# Mutations in a minibinder designed against SOU2

The target is the putative sorbose reductase-like protein SOU2 from leotiomyceta.

Target sequence: MTTDVDSVFYCARAAGLHWRRQKLEQTTIDGKKLEPAFRQGSFVATASMSGSIVNVPQQQAAYNAAKAGVIHLCKSLAVEFVGFARVNTVSPGYIATEISSFAPSETKDVWRKKTPMGREGECHELKGAFLYLASDAASYTTGADLIVDGGLSNMVFNVE

Starting minibinder sequence: SKAKVLVFPSGEGGKKAYLASMEEFEEALDDDEDFFSLFEEVDVDDFDNLDNYDDLRVVIVPLN

Co-folded model of the target and the binder:
């Protein structure tokens, strides 16, 4: 649980120290002038829709708490890194993977019924979110959590 | 653009990271079999030497 948040923080802290120094000094680590001049870094971490909603019927409270921790950590860092980097998260929903192929069919049916798009996402369907947030196309985006979940987190109520 | 993307697989024990140009990262989005095949594997123990990279981006992606 804490390991997931800790490793995100470790990576972000190291990158942030790097970017802040480049911004302030405009030099490489060995003292040479940066050319072109430093502009800003970008840090993108993976969280989960489970950091924002509580999955049922799965009992995964620790996972959910860790992913909420990643989202909020990155929102905090987005503010702290203003001036030298942007910080954002991507929060996937249910994605068809080798690991998810071992989930019981009854469980997968629940996932599909709760997902407005009616299916799991494919792994390639996440890649654009990472590209957008990493690139200069996202120059005004920081502290964002981009949920890619087929609409699942926006389900209001299921009365079955 | 001279941007470099340092890619960490999500859920790893922290031993592997990958370095790519932004162009290589974009190209890998179209390759379903081996996302990291175009990337240079780098030692996680060298992470603190990120100062060697101008215009660095850091991305933690799910494995697949």
């Amino acid at each position: 649980m804490t390991t997931d948040v800790d490793s995100v923080f470790y990576c972000a802290r190291a990158a942030g120290l790097h970017w802040r120094r480049q911004k302030l000094e405009q030099t490489t680590i060995d003292g040479k002038k940066l050319e072109p001049a430093f502009r800003q870094g970008s840090f993108v971490a993976t969280a989960s829709m489970s950091g924002s909603i509580v999955n049922v019927p799965q009992q995964q409270a620790a996972y959910n708490a860790a992913k909420a921790g990643v989202i909020h950590l990155c929102k905090s860092l987005a503010v702290e890194f203003v001036g030298f980097a942007r910080v954002n998260t991507v929060s996937p929903g249910y994605i068809a993977t080798e690991i998810s192929s071992f989930a019981p069919s009854e469980t997968k049916d629940v996932w599909r019924k709760k997902t407005p798009m009616g299916r799991e996402g494919e792994c390639h369907e996440l890649k654009g979110a990472f590209l957008y947030l990493a690139s200069d196309a996202a120059s005004y985006t920081t502290g964002a959590d981009l949920i890619v979940d087929g609409g699942l987190s926006n389900m209001v109520f299921n009365v079955e | 653009s001279k941007a470099k993307v340092l890619v960490f697989p999500s859920g790893e024990g922290g031993k592997k990271a990958y370095l790519a140009s932004m162009e290589e990262f974009e190209e890998a989005l179209d390759d379903d079999e081996d996302f990291f095949s175009l990337f240079e594997e780098v030692d996680v123990d060298d992470f603190d030497n990120l100062d060697n990279y101008d215009d660095l981006r850091v991305v933690i992606v799910p494995l697949n």

All structures and binding changes described here are computational predictions, not experimental observations.

## The first helix and the loop before the third strand

The first design carries F25Y. Phe25, in the binder's first helix, packs against the target's Phe130 and Leu131. From the prediction, it would seem that F25Y leaves affinity lower than in the starting design, which remains the running best. The mutant cannot be placed reliably on the target. One possible reason is that tyrosine brings a hydroxyl to a nonpolar patch, where it would shed water without finding a hydrogen-bonding partner.

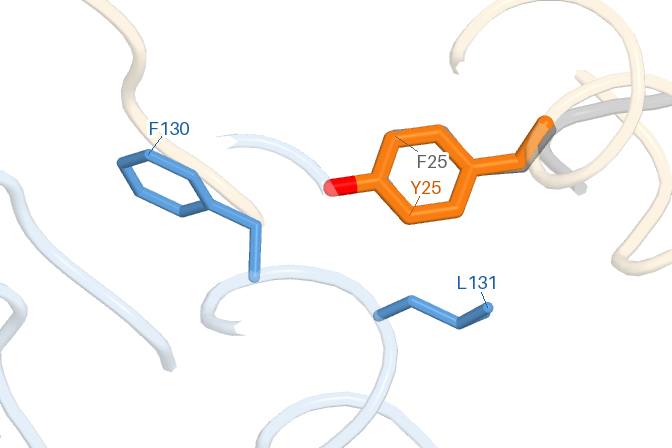
F25Y beside the target's Phe130 and Leu131, with the old side chain gray, the new one orange and target residues blue. Dashes in these pictures mark polar contacts in a single prediction; a bond that most other predictions lack is treated as absent in the text.

The next design pairs E26V with L56S. Glu26, in the same helix, rests on the target's Leu131, while the loop residue Leu56 packs on the target's His18 and hydrogen-bonds through its backbone to Trp19. The predicted effect on binding is negative, and no dependable bound structure emerges. Serine may be too small and polar to cover His18, and β-branched valine is a poor helix former, so either mutation could be responsible.

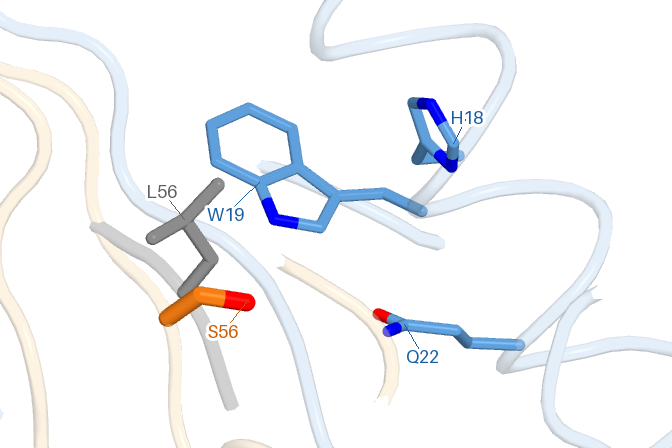
L56S with the target's His18, Trp19 and Gln22.

D51A and R57H alter the same loop. Asp51 hydrogen-bonds to the target's His18, forms a salt bridge with Arg21 and lies against Ile29. Arg57 touches the target's Ser42, bonds to the backbone of Ala134 and pairs with Asp136, though it also sits near the like-charged Arg86. The mutant is classified, by prediction, as affinity-reducing. Its placement is uncertain, but alanine cannot form a salt bridge and histidine is short and mostly neutral, so lost charge pairing is a plausible cause.

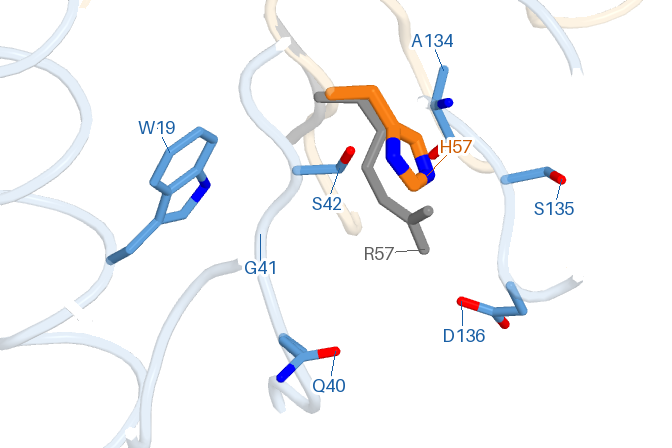
R57H among the target's Trp19, Ser42, Ala134 and Asp136.

L29S and Y53F come next. Leu29, in the first helix, packs on the target's Lys127 and Leu131, and the backbone of Tyr53 bonds to the target's His18 and Gln22. Incorporating both is not expected to alter affinity appreciably, and neither is kept. Ser29 makes no persistent contact, and Phe53 retains only the bond to His18. The binder shifts, however, so that its Asp30 packs on the target's His124 and pairs with Lys127, which may offset the losses.

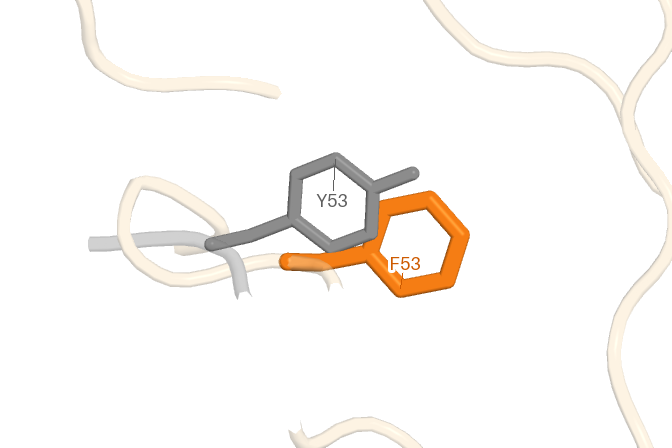
Y53F in the binder's loop, with no target residue near enough to draw.

Another design combines F25Y, L29F and D55L. Phe25 and Leu29 together cover the target's Lys127, Phe130 and Leu131, whereas Asp55 only grazes its Gln22. It would seem that these mutations leave predicted affinity lower, so the starting design is still the running best. The complex again cannot be modelled with confidence. Since F25Y does the same on its own, the result says little about the other two mutations.

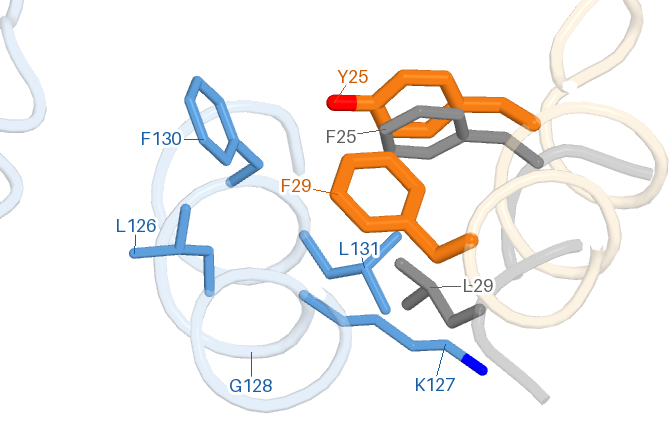
L29F and F25Y near the target's Lys127, Phe130 and Leu131.

## The second helix, the tail and the neighboring hydrophobic contacts

F47V is made together with N52K. Phe47, in the binder's second helix, packs on the target's Tyr10, Cys11 and Ala14, and the loop residue Asn52 brushes the target's Ile29. The modelled effect on binding is strongly positive, and this design becomes the running best. Val47 has no lasting contact, Lys52 still only brushes Ile29, and the binder's Asp32 gains a salt bridge to the target's Lys127. These contacts hardly explain so large a gain. Removing a bulky ring may ease the fit, or lysine may temper a very acidic loop, but neither mutation is tested alone.

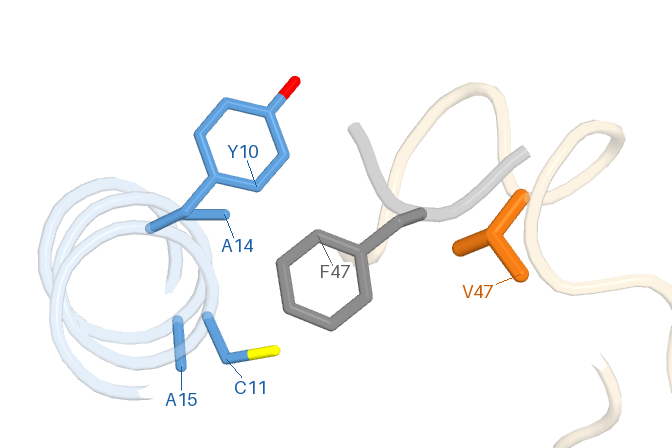
F47V facing the target's Tyr10, Cys11, Ala14 and Ala15.

L63I changes a residue in the binder's C-terminal tail that has no consistent contact with the target. The prediction classes this mutant as affinity-enhancing, and it replaces the running best. Ile63 makes no consistent contact here either, so the contacts offer no explanation. Isoleucine's preference for extended backbone may help just beyond the third strand.

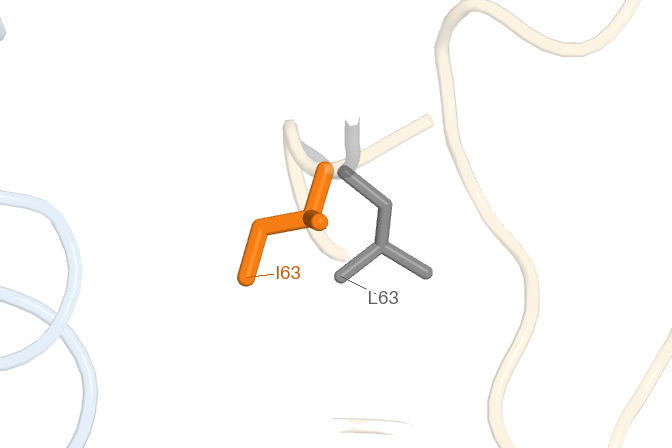
L63I in the binder's tail, with no target residue within drawing range.

The following design carries F8V and L29F. In the running best, Phe8 of the first strand has no regular contact with the target, and Leu29 packs on the target's Lys127, Gly128 and Leu131. Incorporating the pair is predicted to boost affinity, and both are carried forward. The binder settles into a new position, with Val8 and Val47 on the target's Cys11 and Phe29 against Leu126, Lys127 and Phe130. The binder's Asp30 pairs with Lys127, while its Ala28, Asp31 and Phe35 let go of that residue. A smaller side chain at one patch and a larger one at the other may improve the fit, though their contributions cannot be separated.

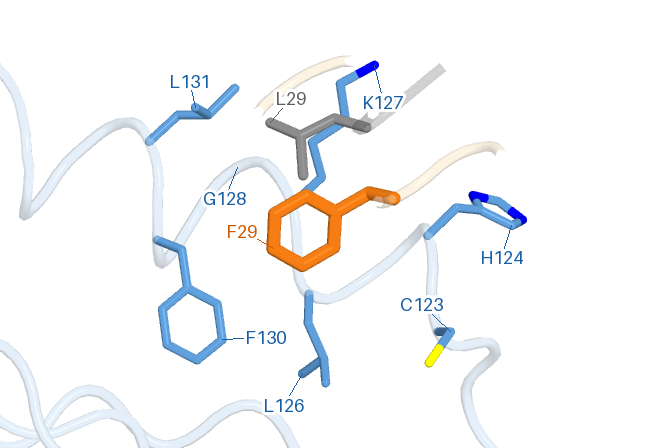
L29F beside the target's Cys123, Leu126, Lys127 and Phe130.

## Position 26, the third strand and the outlying loops

E26L is introduced with V42I. Glu26 now lies against the target's Lys127 and Leu131, and the loop residue Val42 makes no stable contact. It would seem that the pair leaves computed affinity far lower, and it is discarded. No trustworthy complex is obtained, so contacts cannot show whether the fault lies in losing an acid near Lys127 or in enlarging residue 42.

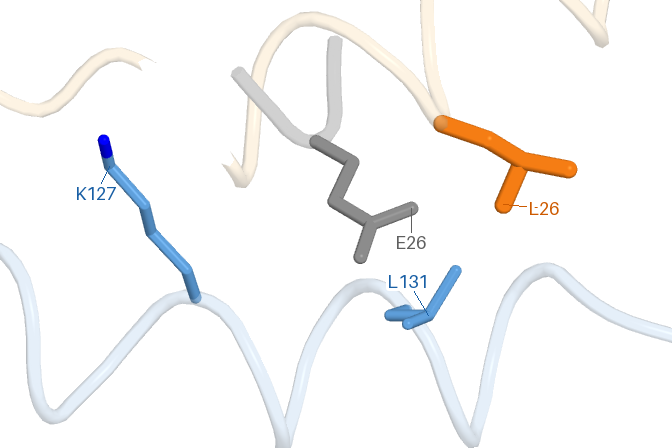
E26L next to the target's Lys127 and Leu131.

K16R and P62L follow. Lys16, in a binder loop, has no sustained contact, and Pro62, in the third strand, only just reaches the target's Thr46. Their predicted effect on binding is strongly negative, so the running best stands. Arg16 bonds to the backbone of the target's Glu35 and Leu62 packs on Phe130, but the binder moves, pulling its Val8 off Cys11 and its Glu26 off Lys127 and Leu131. The new contacts appear not to repay that displacement.

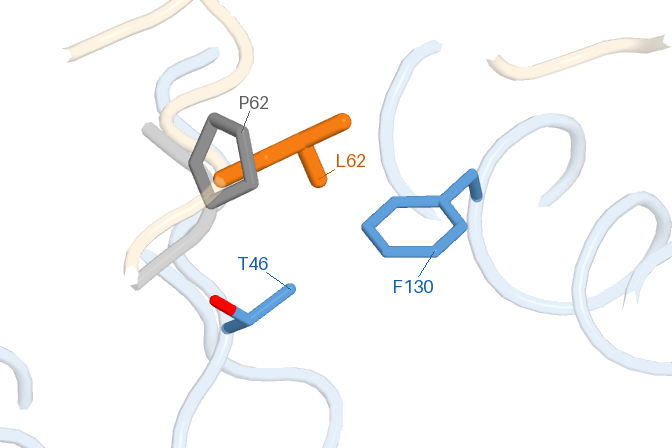
P62L with the target's Thr46 and Phe130.

A further design brings together K15I, E26L and N64Q. The loop residue Lys15 does not steadily engage the target, Glu26 packs on the target's Lys127 and Leu131, and the backbone of Asn64 bonds to the target's Lys67. In the prediction, this mutant is sharply affinity-reducing, and it is set aside. Its bound position is unresolved, and no single mutation can be blamed from this design alone.

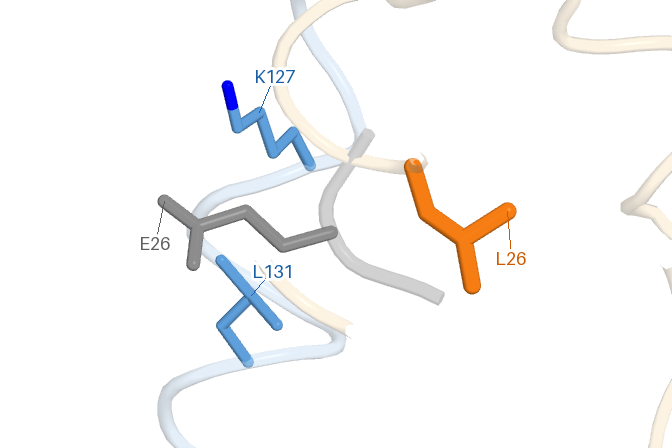
E26L, laid onto the earlier design's pose, with the target's Lys127 and Leu131.

S10I is then paired with E26L. Ser10, in the loop after the first strand, lightly touches the target's Ser7, and Glu26 has its contacts with Lys127 and Leu131. Incorporating these mutations is expected to leave affinity about the same, and the running best is retained. Ile10 packs more fully on Ser7 and Leu26 keeps the glutamate's partners, while the binder's Phe25 loses Leu131. Leucine thus seems tolerated at position 26, which points to the accompanying mutations in the earlier E26L designs.

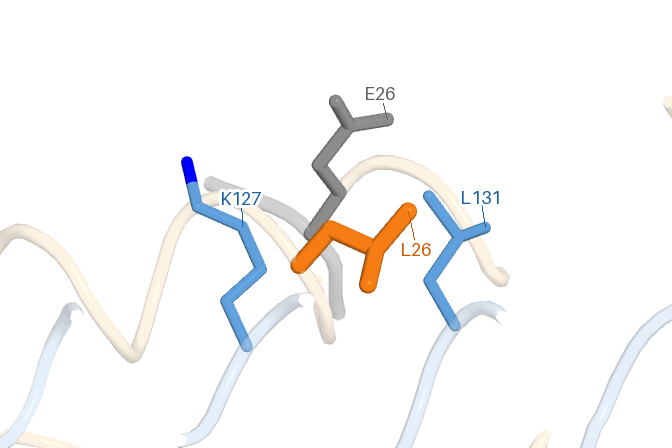
E26L, from the design with S10I, against the target's Lys127 and Leu131.

The next design combines S10I, E26L and P62L, replacing the residues that graze the target's Ser7, rest on Lys127 and Leu131, and skim Thr46, respectively. It would seem that the three leave predicted affinity higher, and this design becomes the running best. Ile10 and Leu26 behave as before, and Leu62 packs on the target's Phe130. Only P62L distinguishes this design from the previous one, so it earns the credit in this background. Leucine probably covers the aromatic ring better than proline and suits a strand better. Its earlier poor showing may therefore reflect K16R or the absence of Ile10 and Leu26.

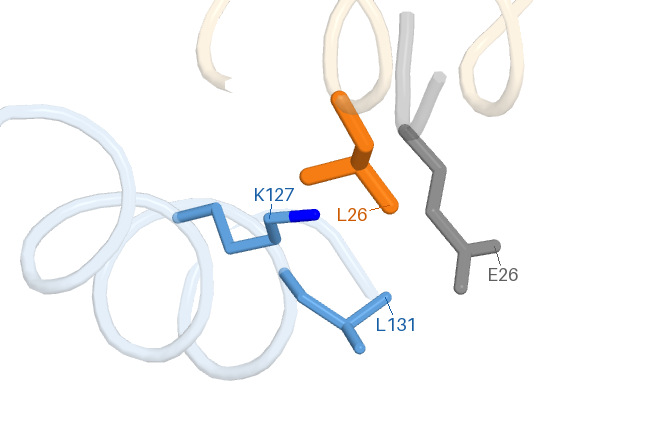
E26L, from the design with S10I and P62L, beside the target's Lys127 and Leu131.

## Positions 15, 22 and 64

K15I is next combined with M22L. Lys15 has no persistent target contact, while Met22, in the first helix, packs on the target's Ala134. The computed effect on binding is strongly negative, and neither mutation is kept. Neither new side chain holds on to the target, although the binder's Arg57 gains bonds to the backbone of the target's Pro36 and Ala37. The lost Ala134 contact seems small for such a drop.

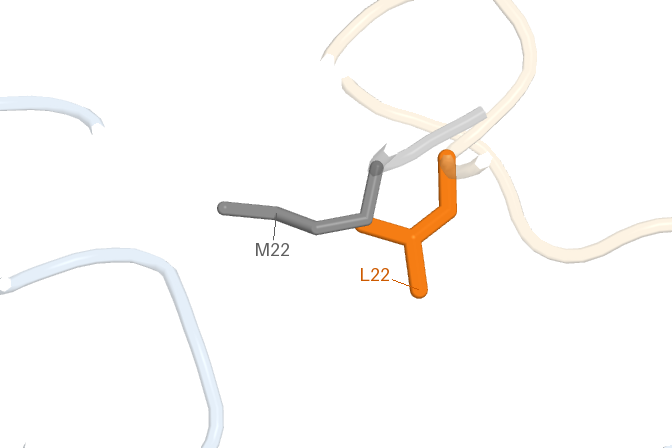
M22L, with the old binder laid onto the new pose and no target residue close enough to draw.

M22L is also made alone, again replacing the methionine that rests on the target's Ala134. This mutant is classified as affinity-neutral by the prediction, and Met22 stays. Leu22 only grazes the target's Leu131 and Ala134, suggesting that close packing here matters little. The comparison implicates K15I in the preceding loss.

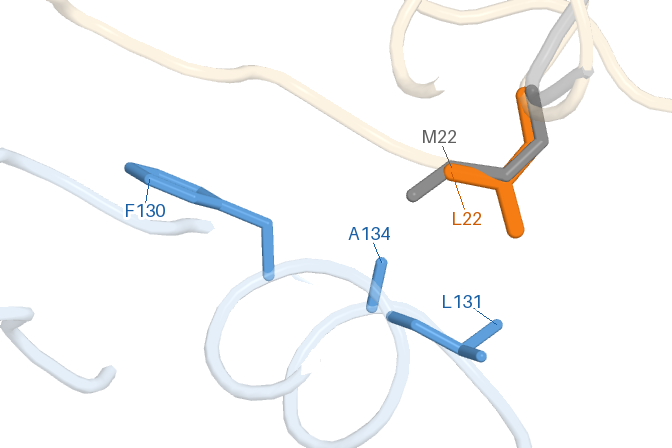
M22L near the target's Phe130, Leu131 and Ala134.

K15I and N64Q replace the lysine that makes no lasting contact and the asparagine whose backbone bonds to the target's Lys67. Incorporating them is predicted to reduce affinity greatly, leaving the running best unchanged. Gln64 keeps the backbone bond, but the binder shifts. Its Phe25 and Phe29 gain the target's Leu131, while its Val8, Ile10 and Met22 leave Cys11, Ser7 and Ala134. Every design with K15I fares much worse, perhaps because a branched hydrophobic residue disturbs this loop, though local contacts do not show why.

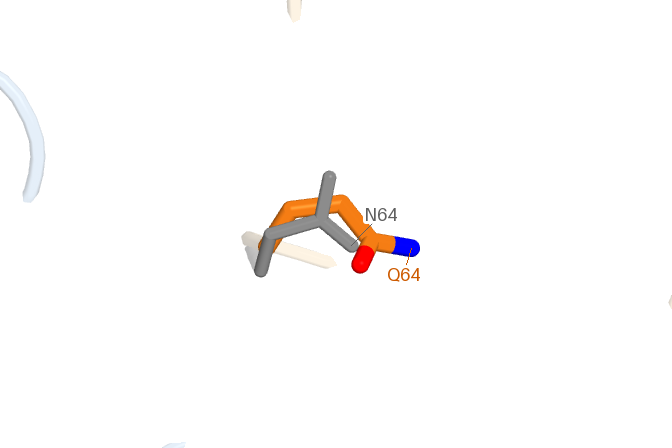
N64Q at the binder's C terminus, with no target residue near enough to be shown.

## The interface as a whole

The best design overall carries F8V, S10I, E26L, L29F, F47V, N52K, P62L and L63I. Its interface is modelled with confidence, and it is predicted to bind far better than the starting design.

Final sequence: SKAKVLVVPIGEGGKKAYLASMEEFLEAFDDDEDFFSLFEEVDVDDVDNLDKYDDLRVVIVLIN

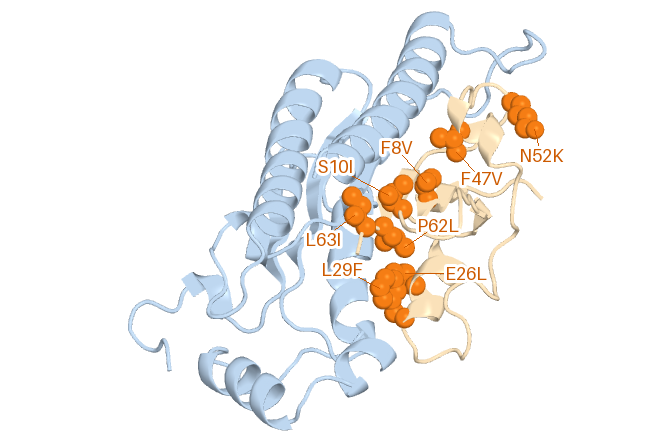
The final complex, with the target pale blue, the binder pale orange and the side chains that differ from the start as orange spheres.

The predictions favor a binder that lays a hydrophobic strand along the target's Ser42 to Thr46. The binder's Val59 and Val61 supply the backbone pairing that Val58 and Ile60 provide at the start, and in this shifted register Ile63 reaches the target's Asp4, Val8 and Val70.

The target's Phe130 and its neighbors favor nonpolar side chains, here the binder's Phe25, Phe29, Ile60 and Leu62, with leucine tolerated at position 26 and Asp30 balancing the target's Lys127. Along the target's Ser7, Tyr10 and Cys11, the favored designs use aliphatic residues at binder positions 8, 10 and 47 and no aromatic rings. The binder's loop adds polar anchoring, with Asp51 bonded to the target's His18 and Arg21, and Arg57 to Gln22.

The predictions argue most clearly against tyrosine at binder position 25 and isoleucine at position 15. K16R, E26V, V42I, D51A, L56S and R57H also warrant caution, although each appears only alongside another mutation.